How can a small protein cover exposed greasy side chains while satisfying the charges that surround them? This site on the cation uptake regulator from Neisseriaceae poses that problem, with tyrosines and prolines lying among lysines, an arginine and an aspartate. Every structure and binding effect described here is predicted by computation, not measured.

Target sequence: MKTNFKQKIIEQARREDLQVTALREQVLDIVLQQSGVIKAYNVLSQMQQQSEGVLAPPTAYRALDFWADQGVLHKVAAVNGYILCSHAQHECNDHCHDHEEAEAHHSAFILVCTECGAADEQTLSHEWAALRAGVAESGFALKEEHVVLTGICKKCQK

Starting binder: SEVKEADRELWELGERNLRKLEGVDAEQAAERLPPEDMREQERIYRRLMALIAEAEARAQAQSQ

This is the structural model for those sequences.
Amino acid sequence: MKTNFKQKIIEQARREDLQVTALREQVLDIVLQQSGVIKAYNVLSQMQQQSEGVLAPPTAYRALDFWADQGVLHKVAAVNGYILCSHAQHECNDHCHDHEEAEAHHSAFILVCTECGAADEQTLSHEWAALRAGVAESGFALKEEHVVLTGICKKCQK
Amino acid sequence: SEVKEADRELWELGERNLRKLEGVDAEQAAERLPPEDMREQERIYRRLMALIAEAEARAQAQSQ
Repeated sequence: MKTNFKQKIIEQARREDLQVTALREQVLDIVLQQSGVIKAYNVLSQMQQQSEGVLAPPTAYRALDFWADQGVLHKVAAVNGYILCSHAQHECNDHCHDHEEAEAHHSAFILVCTECGAADEQTLSHEWAALRAGVAESGFALKEEHVVLTGICKKCQK
Repeated sequence: SEVKEADRELWELGERNLRKLEGVDAEQAAERLPPEDMREQERIYRRLMALIAEAEARAQAQSQ
């Protein structure tokens, strides 16, 4: 059921004994429809349109951080926002549902343009594995789920 | 630009406020964060939204 990707994410969080509150589910709905850099202020605005009460601004930030901790989003300080992980969108097939493969599929390089602020995810699985192995040779266990690389995008190179 | 600066300012403030609320339920967040921090975040948010709206309006007028 590839169109039920949201339900798989919620079920996995619940299997880890995490609480998927109504606010967290609401944020999940919003971010799964986004492309490019996701801004907390836009998510909060959309949550507010769907709510009769006033929402405290940290409500959106906490829910976004929750989903980043679950591998649904990459939290990218360089762009003051989040990027939806490509493995959370439907690129995962049946072979990606075991825990070890799921963790490997959340690893990525994030390319940030210093001119326009655009961000793009590049999986580059072989290069990521080489980086992890190389760092591990020095005895350092890499915990990062992504690496941010800055540069100049094709559009800004003119 | 003013948009880029307000965006960064709001991000940094949001990070700071998140650290103050570690372990606090979402419904208690507004009660546990000092009122001046809540007002500051709301002020910067409103300024950012106004700046974005102004930029969008200028872009539409120029396309006419």

The 64-residue minibinder meets the target with two helices and the loop between them. Each step makes one or more swaps in the template, meaning the best design so far, and is judged against it.

Step 1. Binder D7, in the first helix, forms a salt bridge with target K39 and rests against target N80. What does D7->M do?

Prediction: The effect is strongly negative. No reliable bound structure emerges, but methionine has no charge to offer the lysine, so the lost salt bridge is a likely cause.

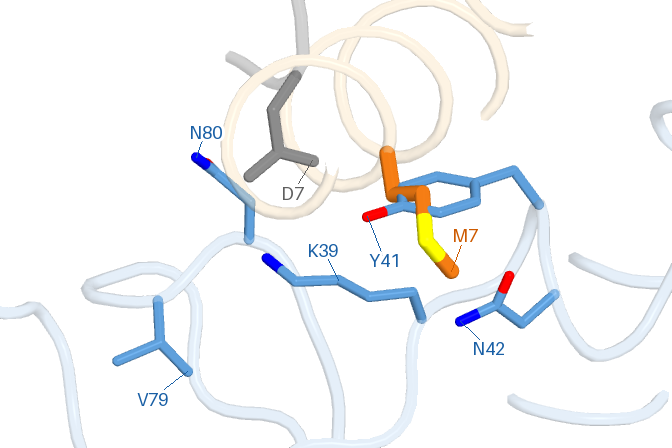
D7->M overlaid on the template's pose, with the old side chain gray, the new one orange, and target K39, Y41 and N80 blue. Each close-up shows one of several predicted models, with close polar atoms joined by dashes; the discussion ignores those that don't recur across predictions.

Step 2. Leucine is closer to aspartate in shape. How does D7->L fare beside target K39 and N80?

Prediction: Again there is a large negative effect, and the binder cannot be placed with confidence. Shape apparently does not substitute for charge.

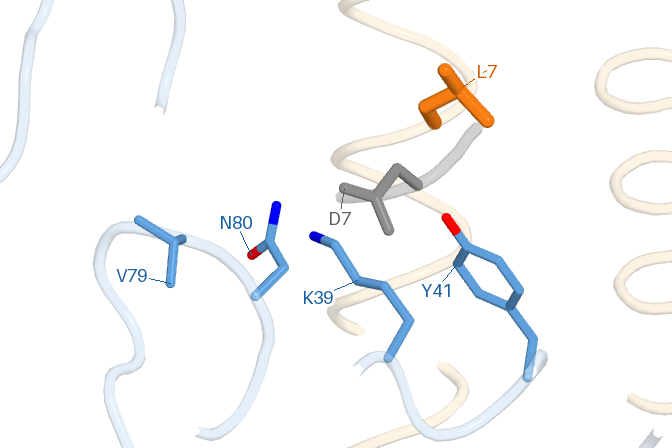
D7->L on the template's pose, near target K39, Y41 and N80.

Step 3. Binder A29, in the loop, only grazes target R62. What happens when it changes along with the partner of target K39, in D7->L/A29->D?

Prediction: The pair is strongly negative, with no dependable pose. Any attraction between the new aspartate and the arginine seems unable to offset leucine at position 7.

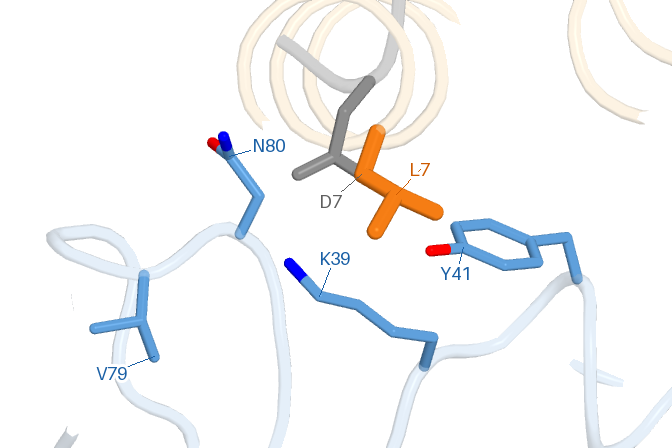
The D7->L swap of this pair on the template's pose, beside target K39 and N80.

Step 4. Binder W11, in the first helix, lies against target K75, A77, N80, G81 and Y82. What follows from W11->S?

Prediction: A large negative effect follows, and the binding geometry becomes uncertain. Serine is probably far too small to cover the strands and loop that the indole ring spans.

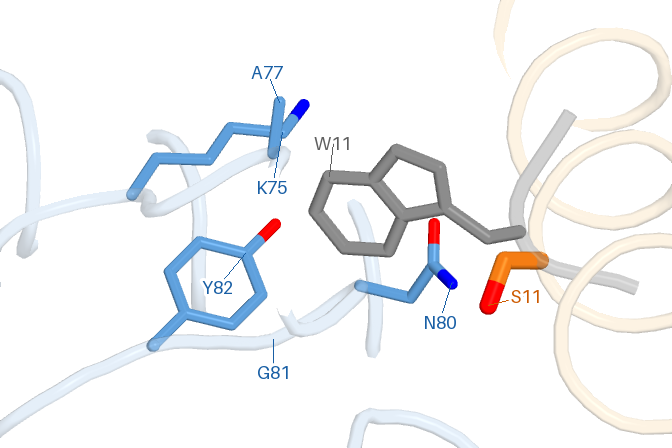
W11->S with target K75, A77, N80, G81 and Y82.

Step 5. Further along that helix, binder L18 touches target Y61 and R62. Does L18->F matter?

Prediction: The effect is about neutral, so the template stays. Phenylalanine meets target R62 and D65 but leaves Y61. It seems to trade one contact for another, and extra packing elsewhere brings no clear benefit.

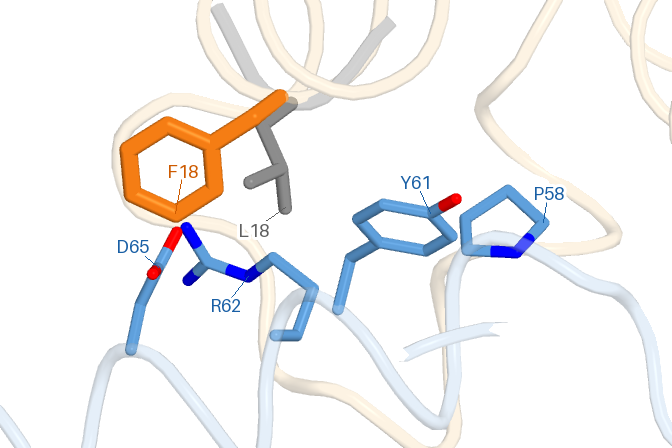
L18->F among target P58, Y61, R62 and D65.

Step 6. In the first helix, binder L10 sits against target Y41, and binder L21 against target P58. What comes of L10->V/L21->D?

Prediction: The effect is negative, and the complex is too uncertain to inspect. Valine may fall short of the tyrosine, and aspartate may suit the nonpolar proline poorly, but their shares cannot be separated.

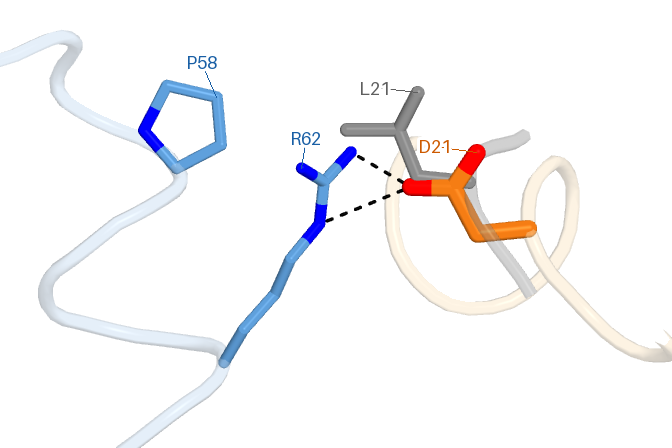
L21->D beside target P58 and R62.

Step 7. Binder Y45, in the second helix, leans on target Y41. How does Y45->I compare?

Prediction: Little changes, and the swap is not kept. Isoleucine touches target Y41 and P57, and binder E42 also reaches that proline. A branched hydrocarbon appears adequate in this template.

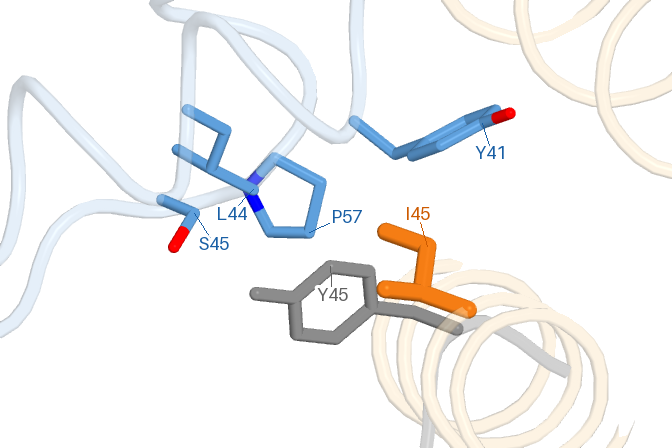
Y45->I with target Y41, L44, S45 and P57.

Step 8. What if D7->E/Y45->P alters both the salt bridge to target K39 and a contact with target Y41?

Prediction: The net effect is neutral, leaving the template in place. Glutamate keeps the salt bridge and hydrogen-bonds to target Y41, which the proline also touches. Proline usually strains a helix, so opposing effects may be hidden here. Still, comparison with methionine and leucine suggests that position 7 needs a negative charge.

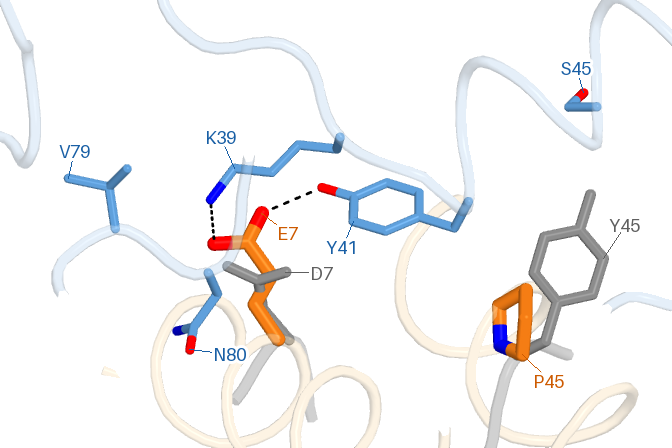
D7->E/Y45->P with target K39, Y41, S45 and N80.

Step 9. Binder A30, in the loop, makes only glancing contact with target A56. What does A30->W bring?

Prediction: The effect is positive, and this variant becomes the template. Tryptophan spreads over target A56, P58 and R62, probably covering surface that alanine leaves open. Nearby, binder E27 gains a hydrogen bond to target T21, and binder A26 a backbone hydrogen bond to target R62, although binder L21 and M38 give up some packing.

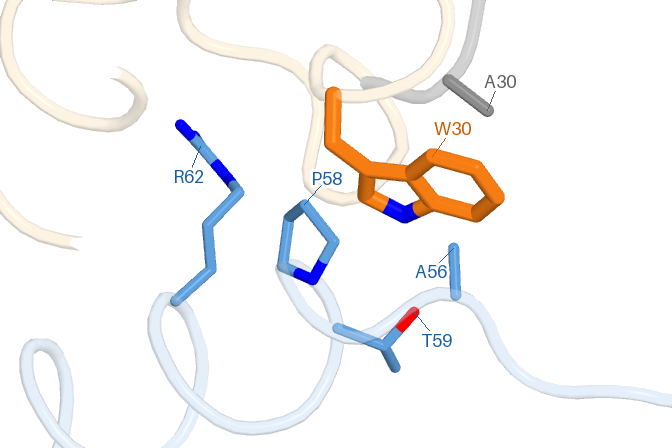
A30->W near target A56, P58 and R62, with the old binder laid onto the new pose.

Step 10. With binder W30 resting on target A56, P58 and R62, what is the effect of W30->H?

Prediction: It is strongly negative. Histidine reaches only target A56, and the hydrogen bonds from binder A26 and E27 disappear. The smaller, more polar ring probably cannot seat the loop as tryptophan does.

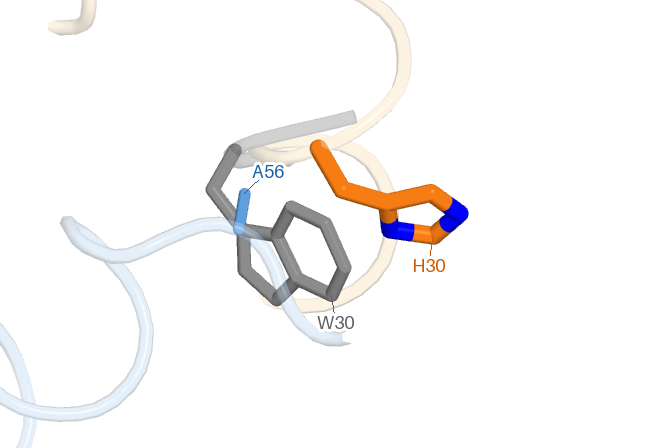
W30->H beside target A56, with the old binder laid onto the new pose.

Step 11. Binder A50, in the second helix, has no lasting contact with the target. How does A50->S turn out?

Prediction: The result is negative. Serine makes no stable contact either, while binder E27 and Q41 lose interactions elsewhere. Its lower helix propensity might contribute, but local contacts do not explain the result.

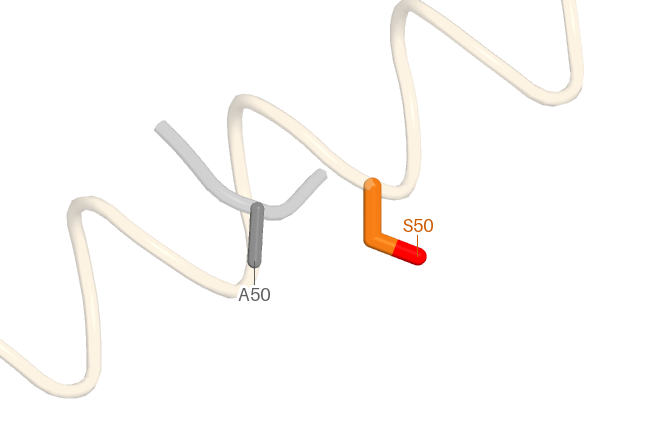
A50->S, with no target residue near enough to draw.

Step 12. In the current template, binder Y45 touches target Y41, L44 and P57. What does Y45->I do here?

Prediction: This time the effect is negative, so tyrosine stays. Isoleucine retains target Y41 and P57 but misses L44, and binder A26 and E27 lose their hydrogen bonds. The tyrosine has a broader footprint than in step 7, which may be why replacing it now costs something.

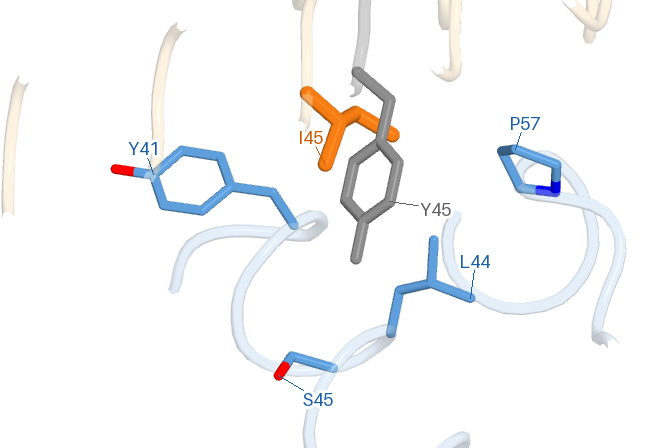
Y45->I among target Y41, L44, S45 and P57.

Step 13. Binder E27 hydrogen-bonds to target T21, touches target L23 and makes a backbone hydrogen bond to target R62, which binder A29 just brushes. What results from E27->D/A29->L?

Prediction: There is no clear change, and neither swap is kept. The shorter aspartate loses its hold on the target, while leucine settles against target T59 and R62. A loss and a gain may cancel, though neither swap is tested alone.

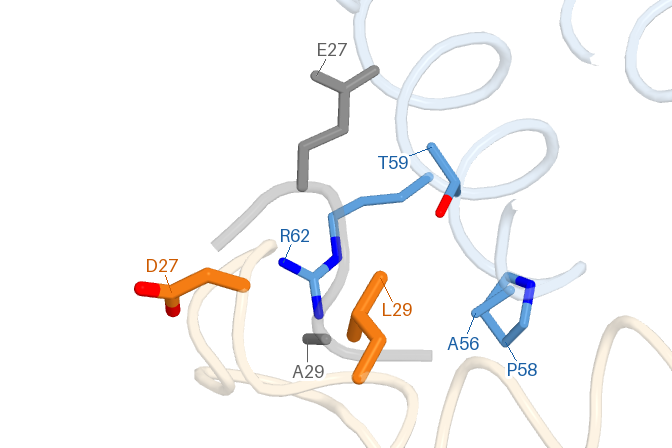
E27->D/A29->L near target T59 and R62, with the old binder laid onto the new pose.

Step 14. Binder W11 covers the target patch of K75, A77, N80, G81 and Y82. How does an amide do there, in W11->N?

Prediction: The effect is large and negative, and no convincing complex forms. Like serine, asparagine presumably lacks the broad nonpolar face that suits this patch.

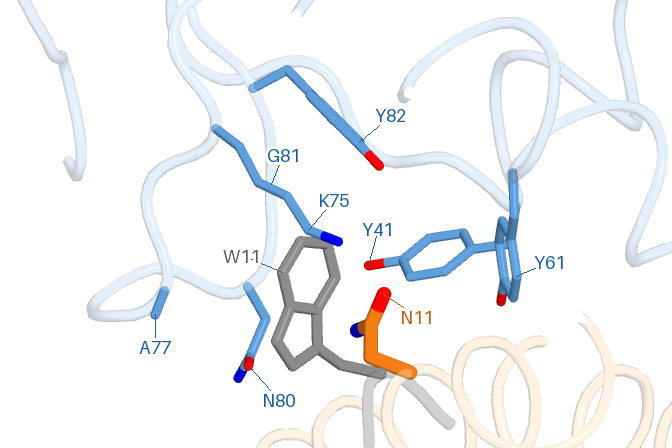
W11->N with target residues including K75, A77, N80 and Y82.

Step 15. Binder A26, in the loop, makes a backbone hydrogen bond to target R62. What about A26->S?

Prediction: A positive effect makes this the new template. The backbone bond persists, and binder A29 now rests against target R62. Serine may favor a useful loop shape, but it adds no contact of its own to explain the gain.

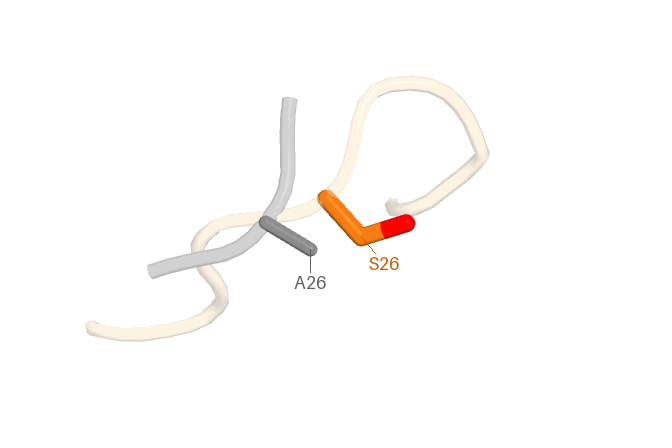
A26->S, drawn without target residues.

Step 16. Binder L18 contacts target Y61 and R62, while binder M38, in the second helix, contacts target A56 and P58. What does L18->N/M38->L do?

Prediction: The effect is positive, and both swaps are kept. Asparagine preserves the packing and adds hydrogen bonds to target D65 and the backbone of target Y61, while binder L38 touches target P58. Binder E15 no longer sits close to the like charge of target D65, though binder S26 loses its backbone bond. Better polar matching is a plausible reason, but neither swap can be credited alone.

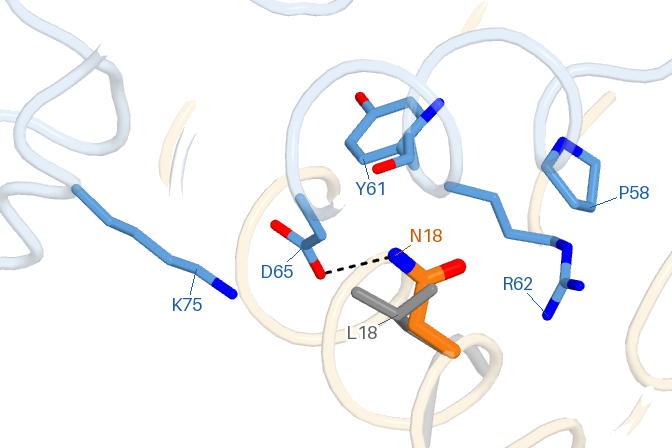
L18->N among target Y61, R62, D65 and K75.

The best design overall carries L18->N/A26->S/A30->W/M38->L. It has a confidently modelled interface, and its predicted binding is far better than that of the starting binder.

Final binder: SEVKEADRELWELGERNNRKLEGVDSEQAWERLPPEDLREQERIYRRLMALIAEAEARAQAQSQ

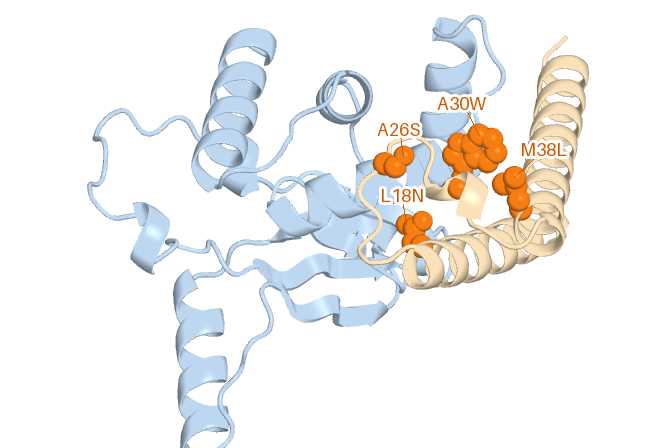
The whole final complex, with the target pale blue, the binder pale orange and side chains that differ from the start as orange spheres.

What does this target want from a binder? In the first helix, the predictions favor an acidic side chain at position 7 for target K39, and tryptophan at 11 for the patch around target Y82. In the loop they favor tryptophan at 30, over target A56 and P58, and serine at 26. Asparagine at 18, bonding to target Y61 and D65, is favored together with leucine at 38. Binder L10, Y45, L48, M49 and I52 surround target Y41 with largely nonpolar surface, and tyrosine is preferred to isoleucine at 45 once binder W30 is present.

The predictions weigh most heavily against nonpolar residues at binder position 7, small polar ones at 11 and histidine at 30. They also disfavor serine at 50, and valine at 10 combined with aspartate at 21.